# Tuning a minibinder against a GyrI-like domain

The target is a GyrI-like small molecule binding domain-containing protein from Myxococcota.

Target sequence: MPMADEITQQHLQRARVRGAPSTIPGAAGLVGTYDYEEVQRPTRRALSVDLGHDFTMSELRAARDKLAQHAAKQKLEVLEQALIVLHADPMEDPPHEWTWTLVLPVSGRARADEDAGISVTRIRGGAYIETLTTKGFKDLYNLYTYVLGRLLPSHKQMLTRPEIYHRVVDGLENDNPGKCSVAVFVPFYLTLRAPTKLVTREEMG

Starting binder: MEVSREGNKTIVRIEEDGFRFVFRIMERDGYFYVDGEDVTDDEDMTEAHSERANPVKIKLTEKIMELLVALARQ

Predicted starting complex, target first:
Amino acid sequence: MPMADEITQQHLQRARVRGAPSTIPGAAGLVGTYDYEEVQRPTRRALSVDLGHDFTMSELRAARDKLAQHAAKQKLEVLEQALIVLHADPMEDPPHEWTWTLVLPVSGRARADEDAGISVTRIRGGAYIETLTTKGFKDLYNLYTYVLGRLLPSHKQMLTRPEIYHRVVDGLENDNPGKCSVAVFVPFYLTLRAPTKLVTREEMG
Amino acid sequence: MEVSREGNKTIVRIEEDGFRFVFRIMERDGYFYVDGEDVTDDEDMTEAHSERANPVKIKLTEKIMELLVALARQ
Repeated sequence: MPMADEITQQHLQRARVRGAPSTIPGAAGLVGTYDYEEVQRPTRRALSVDLGHDFTMSELRAARDKLAQHAAKQKLEVLEQALIVLHADPMEDPPHEWTWTLVLPVSGRARADEDAGISVTRIRGGAYIETLTTKGFKDLYNLYTYVLGRLLPSHKQMLTRPEIYHRVVDGLENDNPGKCSVAVFVPFYLTLRAPTKLVTREEMG
Repeated sequence: MEVSREGNKTIVRIEEDGFRFVFRIMERDGYFYVDGEDVTDDEDMTEAHSERANPVKIKLTEKIMELLVALARQ
């Protein structure tokens, strides 16, 4: 019979990253804070593969390897580590509708491979909030709640598109999706106050 | 420069220095919100192009914001 560690490891290999909310969804008191930086990123061409509504860390690594293999076959330069894309606004969209893709930024003439499920897409350039969690994918709801529910609104900013990017900066080889560090890039509008056209009180003194 | 509407957003399409940009602009609660995207065709999108394009986009964003403030004061 397997040892207790082996049974735990089998369960971890089946652990899925998905859009399930915490058991206390939308509670105003569940706001953590995260260090963040405003960054500008250029638009980049990418190879893309679907991850579906959920995925295991093993499936994520398999997708990474598949994209790297196809980039090598096409003699493309890989520009940076692959990014996981959430296709949803997590504050507005129900979690069961969330979908994910893995995209690999490349330089050169990228070609799709429909038989392999590989498409060509773009990582949109623009302004992003970059932040980090060291508590793995389970912490993403708290991170999204902070950035989208507190940080951006406090600066009169908001999400531009339902495309949130993630990079596993540490722990990608771990089967436990709670034992990794995830950098998150949230696209937002640049904002400025519109001036008031009329000041009707006697020139305001 | 080409200006159109998409729902509650104003869309400004600009071609400059071989780059093609789309700016999405809306006004809400007394603020202007501006998002600019490099939409240059895939065959023209090289790594050198993307790095060169970003400073141009930032400059155009600043000019758009200045124009929005000026138009709002009319």

All structures and outcomes here are computed predictions; none comes from an experiment.

## The fourth strand and the start of the helix

The first variant is Y33L+E51Q. Y33, on the binder's fourth strand, rests against target Q157, M158, Y189 and T191, while helix residue E51 has no stable partner. Versus the incumbent, here the starting design, it is predicted to bind worse. L33 keeps all but target Q157, and binder Y31 loses its hydrogen bond to target R193. Reduced coverage may be the cost, though neither change is isolated.

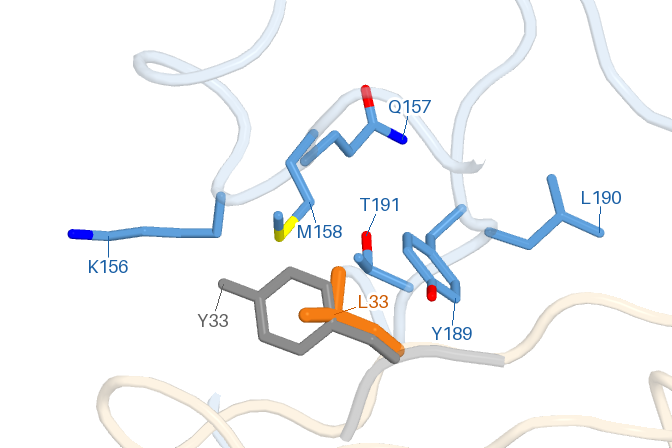
Y33L near target Q157, M158, Y189 and T191, with the old side chain gray, the new one orange and target residues blue. Throughout, dashed lines are the polar contacts of just the one model drawn; the text counts only contacts that most of the models share.

Next is E47D+K59E. Binder E47 forms a salt bridge with target R44, and binder K59 makes no lasting contact. This variant should bind far less tightly than the incumbent. The binder shifts, neither new residue engages, and hydrogen bonds to target R45 and T43 disappear. The shorter acid may fall short in this setting, but the charge reversal could also matter.

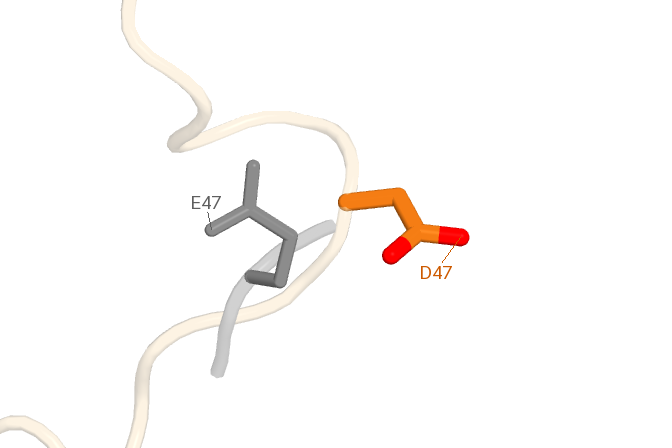
E47D, with the old binder overlaid on the new pose.

In D35I+V39Y+E47N+Q74W, binder D35 starts against target T160 and Y189, paired with target R161. Binder E47 pairs with target R44, binder V39 grazes target R122, and binder Q74 is free. The predicted effect on binding is strongly negative. No reliable binding arrangement emerges, so blaming the loss of acids that face arginines is only an inference.

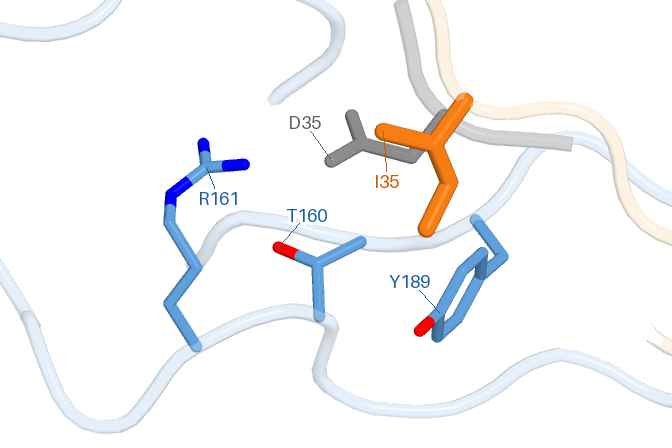
D35I overlaid on the earlier pose, beside target T160, R161 and Y189.

K9N+Y33E+D35E+R73E alters both Y33 and D35, which share target Y189. Binder K9 only brushes that tyrosine, and binder R73 has no regular partner. If tested, this variant should come out far behind the incumbent. The binder cannot be placed with confidence; one plausible cause is putting a charge against the greasy surface of target M158 and Y189.

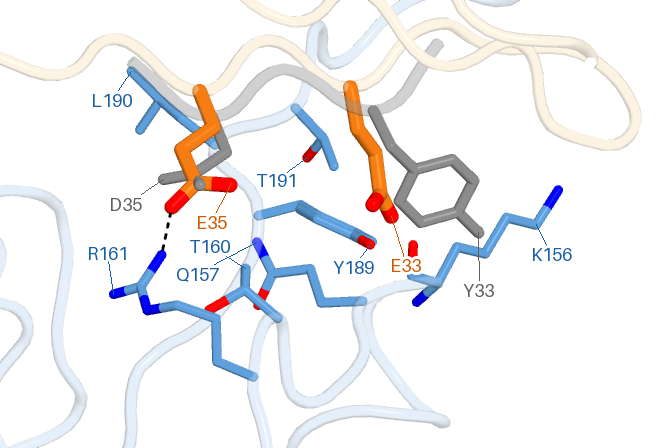
Y33E and D35E with target residues including Q157, T160, R161 and Y189.

Y33G+E43Q removes the ring covering target M158 and Y189 and neutralizes an unengaged loop acid. Versus the incumbent, modelled binding is worse. Binder Q43 gains a backbone hydrogen bond with target R45, but G33 only skims the target strand. Glycine offers no side chain for packing and tends to destabilize strands, which probably outweighs that gain.

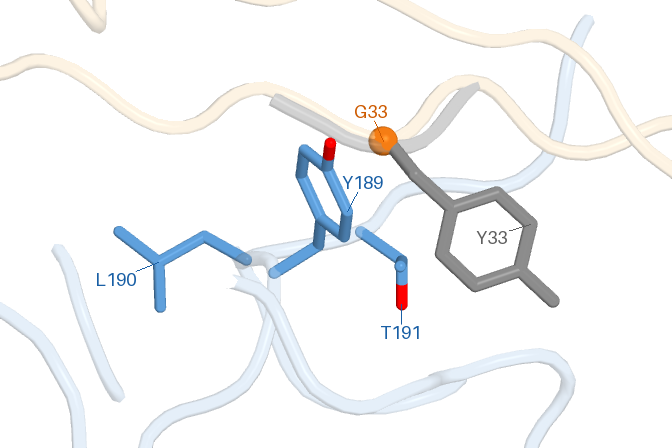
Y33G near target Y189, L190 and T191, with the old binder overlaid on the new pose.

With G30M+V69I, the residues replaced are G30, bonded backbone to backbone with target A194, and V69, which leans on target P195. The variant should bind less tightly than the incumbent. M30 keeps the bond and reaches target T196, while I69 lies against target L192 instead of P195. These contacts do not explain the drop.

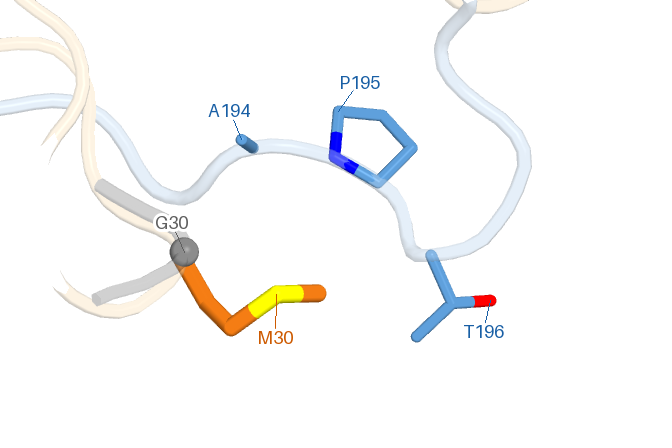
G30M beside target A194, P195 and T196.

## The acidic loop and the sheet face

Y33L+D42P+E47D+N54L again changes Y33, on the target's M158/Y189 patch, and E47, the partner of target R44. Binder D42 has a backbone hydrogen bond with target R45 and a salt bridge with target R122; binder N54 grazes target Q40 and R41. The computed effect on binding is positive, making this the incumbent.

In a shifted pose, binder P42 sits on target V120 and T121, and binder D38 pairs with target R122. D47 now pairs with target R45 and contacts target S107 and G108. L33 still covers the patch, and L54 touches only lightly. Since Y33L and E47D each appeared in a losing variant, their value probably depends on the accompanying changes.

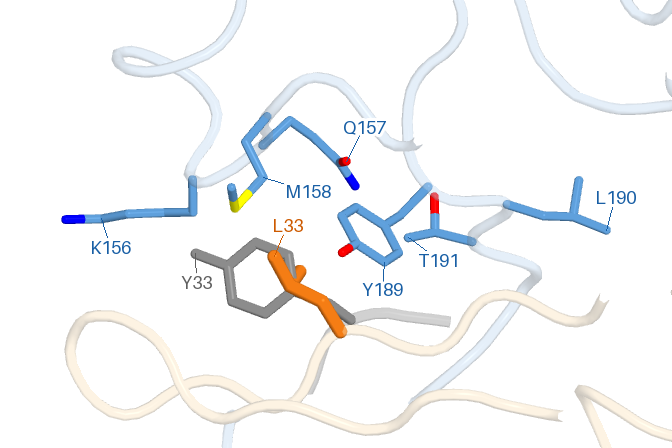
Y33L with target residues including Q157, M158, Y189 and T191.

Y31Q+L33V+D35V+M45Y replaces residues resting, respectively, on target K156 and L198, M158 and Y189, T160 and Y189, and R45 and R122. In a test, it should finish far behind the incumbent. No dependable pose is found, perhaps because so much strand packing is disturbed while the loop takes on a bulky ring.

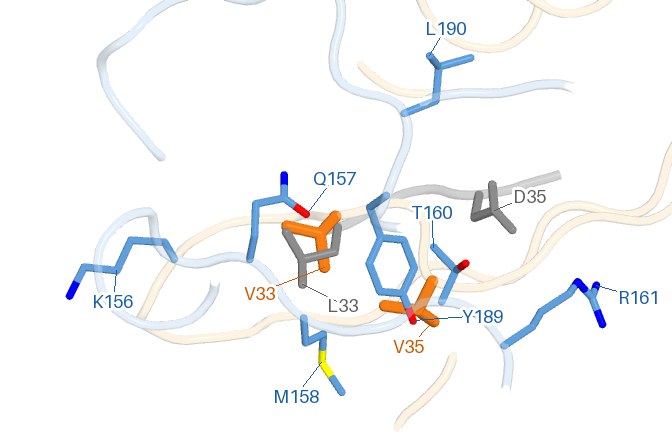
L33V and D35V overlaid on the earlier pose, near target M158, T160, R161 and Y189.

K9F+E51Q changes two binder residues that currently have no consistent contact. Versus the incumbent, it is predicted to bind better, and both changes are kept. F9 settles against target Y189, and backbone hydrogen bonds form from binder G30 and F32 to target A194 and L192. Q51 remains unengaged, so the added aromatic packing is the likelier explanation, although K9F is not tried alone.

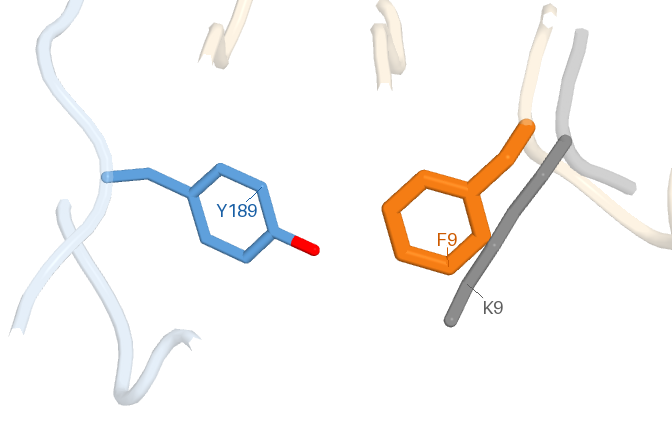
K9F beside target Y189.

Now take Y31M+F32T+P42L+R73H. Y31 contacts target K156, L192 and R193, and F32 covers target L192 and A194. Binder P42 sits on target V120 and T121, while binder R73 skims target P195 and M204. This variant should bind about as well as the incumbent, which stays. The pose moves: T32 keeps the backbone bond to target L192, and L42 adds one with target R45. New packing on target M158 and Y189 may offset the lost bond to target A194 and salt bridge to target R122.

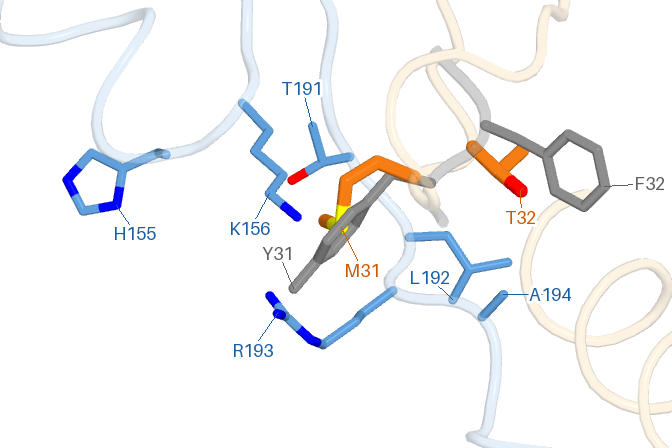
Y31M and F32T with target residues including K156, T191, L192 and A194.

## The helix and its neighboring contacts

In R24N+T46W+D47T+L54I, the outgoing R24 hydrogen-bonds to target Y189, and D47 engages target R45, S107 and G108. T46 just reaches target R45, and L54 grazes the area around target Q40. The expected effect on binding is strongly negative, with no trustworthy pose to inspect. Losing the acid at binder position 47 is one suspect, as the variant containing E47N fares similarly.

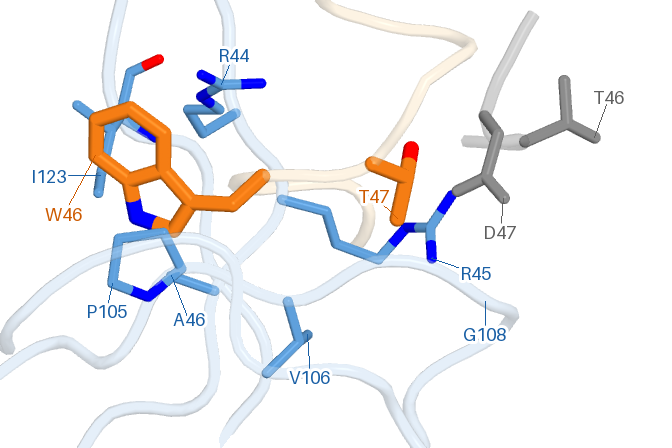
T46W and D47T overlaid on the earlier pose, near target R44, R45 and G108.

P55A+V56I changes two helix residues without stable target contacts. If tested, it should come out ahead of the incumbent, and so it takes over. Neither new residue engages the target, but the pose shifts. Binder D41 and E43 gain salt bridges with target R45 and R109, respectively, while binder D38 loses its bridge to target R122. Binder P42 trades its packing for a backbone bond with target R45. Proline disrupts helices, so a more regular helix may reposition the loop, though V56I could contribute too.

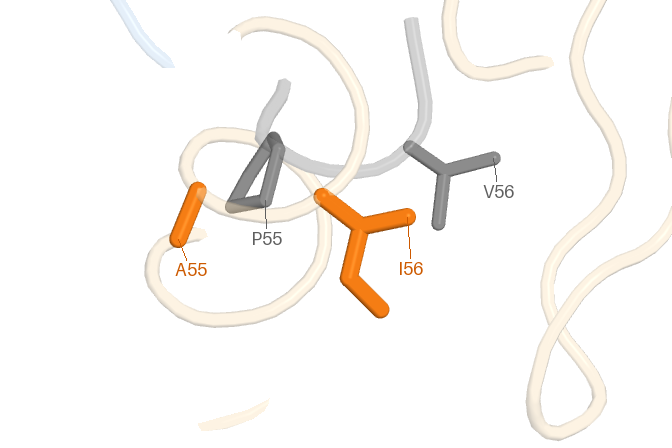
P55A and V56I on the binder.

R24T+D38Q replaces an arginine that now only brushes target Y189 and an aspartate with a backbone hydrogen bond to target R122. Versus the incumbent, predicted binding is worse. Q38 lies against target T43 instead, and binder F9 loses its packing on target Y189. T24 touches as lightly as R24 did, so the damage may come partly through neighboring residues.

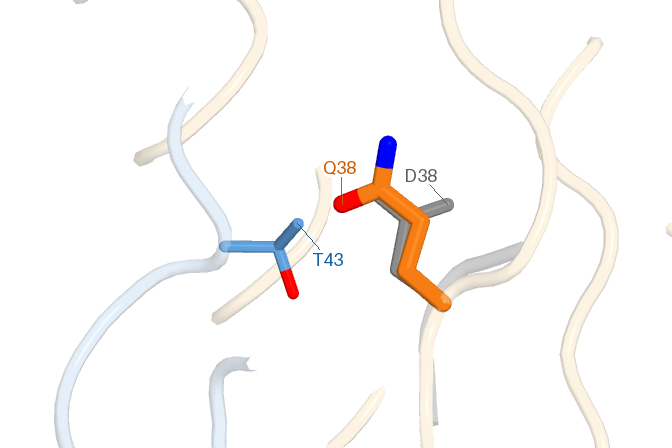
D38Q beside target T43.

F9E+L54Q swaps the ring on target Y189 and the leucine now seated on target Q40, R41 and P42. The variant should bind far less tightly than the incumbent. E9 hydrogen-bonds to the tyrosine, Q54 retains only target P42, and binder D44 loses its salt bridge with target R109. Polar side chains seem a poor substitute for nonpolar packing at one or both sites.

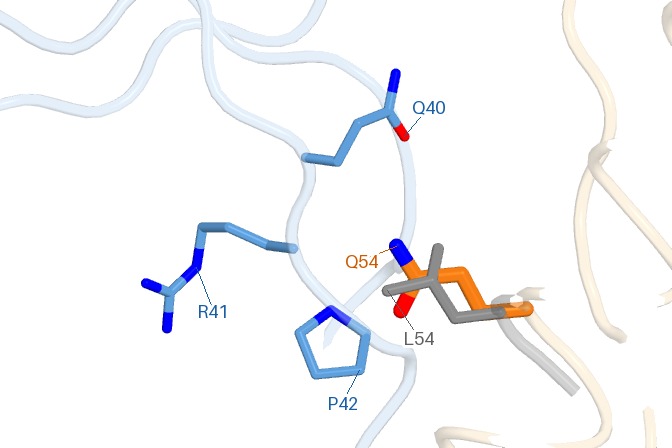
L54Q beside target Q40, R41 and P42.

In E27Y+D41S, binder E27 starts against target A194, and binder D41 pairs with target R45 and R122. The predicted effect on binding is about neutral, so the incumbent stays. Y27 scarcely reaches the alanine, but S41 hydrogen-bonds to target R45 and binder M45 gains packing on target T43, which may compensate for the salt bridges.

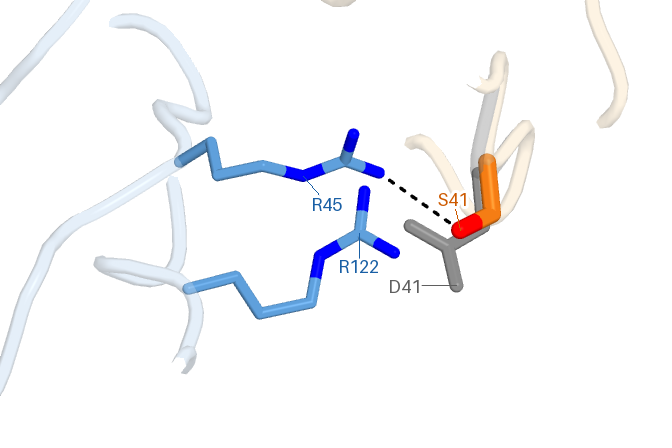
D41S beside target R45 and R122.

## The whole interface

The best design carries K9F+Y33L+D42P+E47D+E51Q+N54L+P55A+V56I. It is predicted to bind far better than the start, with a confidently modelled interface.

Final binder: MEVSREGNFTIVRIEEDGFRFVFRIMERDGYFLVDGEDVTDPEDMTDAHSQRALAIKIKLTEKIMELLVALARQ

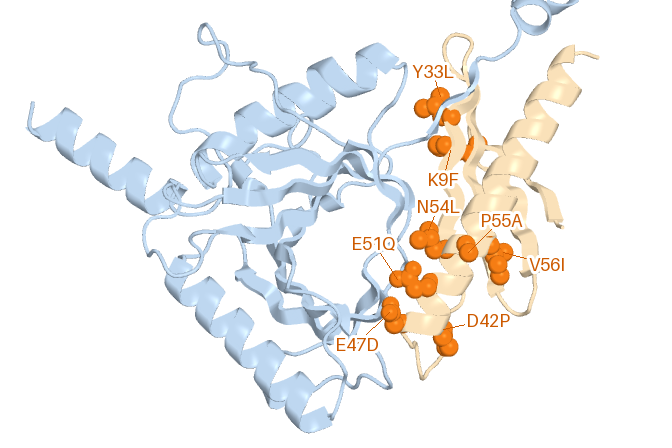
The final complex, with the target pale blue, the binder pale orange and side chains that differ from the start as orange spheres.

The predictions favor a binder that pairs along the target's strand, with binder G30, F32 and V34 making backbone bonds to target A194, L192 and L190. Around this they favor nonpolar packing: binder F9 and L33 on the target's M158/Y189 patch, binder M65, L68 and V69 on target L192, and binder L54 against target Q40 to P42.

The target's arginines appear to call for acids: binder D35 for target R161, binder E37 for target R122 and R124, binder E43 and D44 for target R109, and binder D47 for target R44. Binder position 41 seems to tolerate a neutral hydrogen-bonding side chain.

Because every variant combines changes, the cautions are inferences. The predictions argue against glycine or an acid at binder position 33, removing the acids at 35 and 47, making 9 and 54 polar together, and leaving a proline within the helix at 55.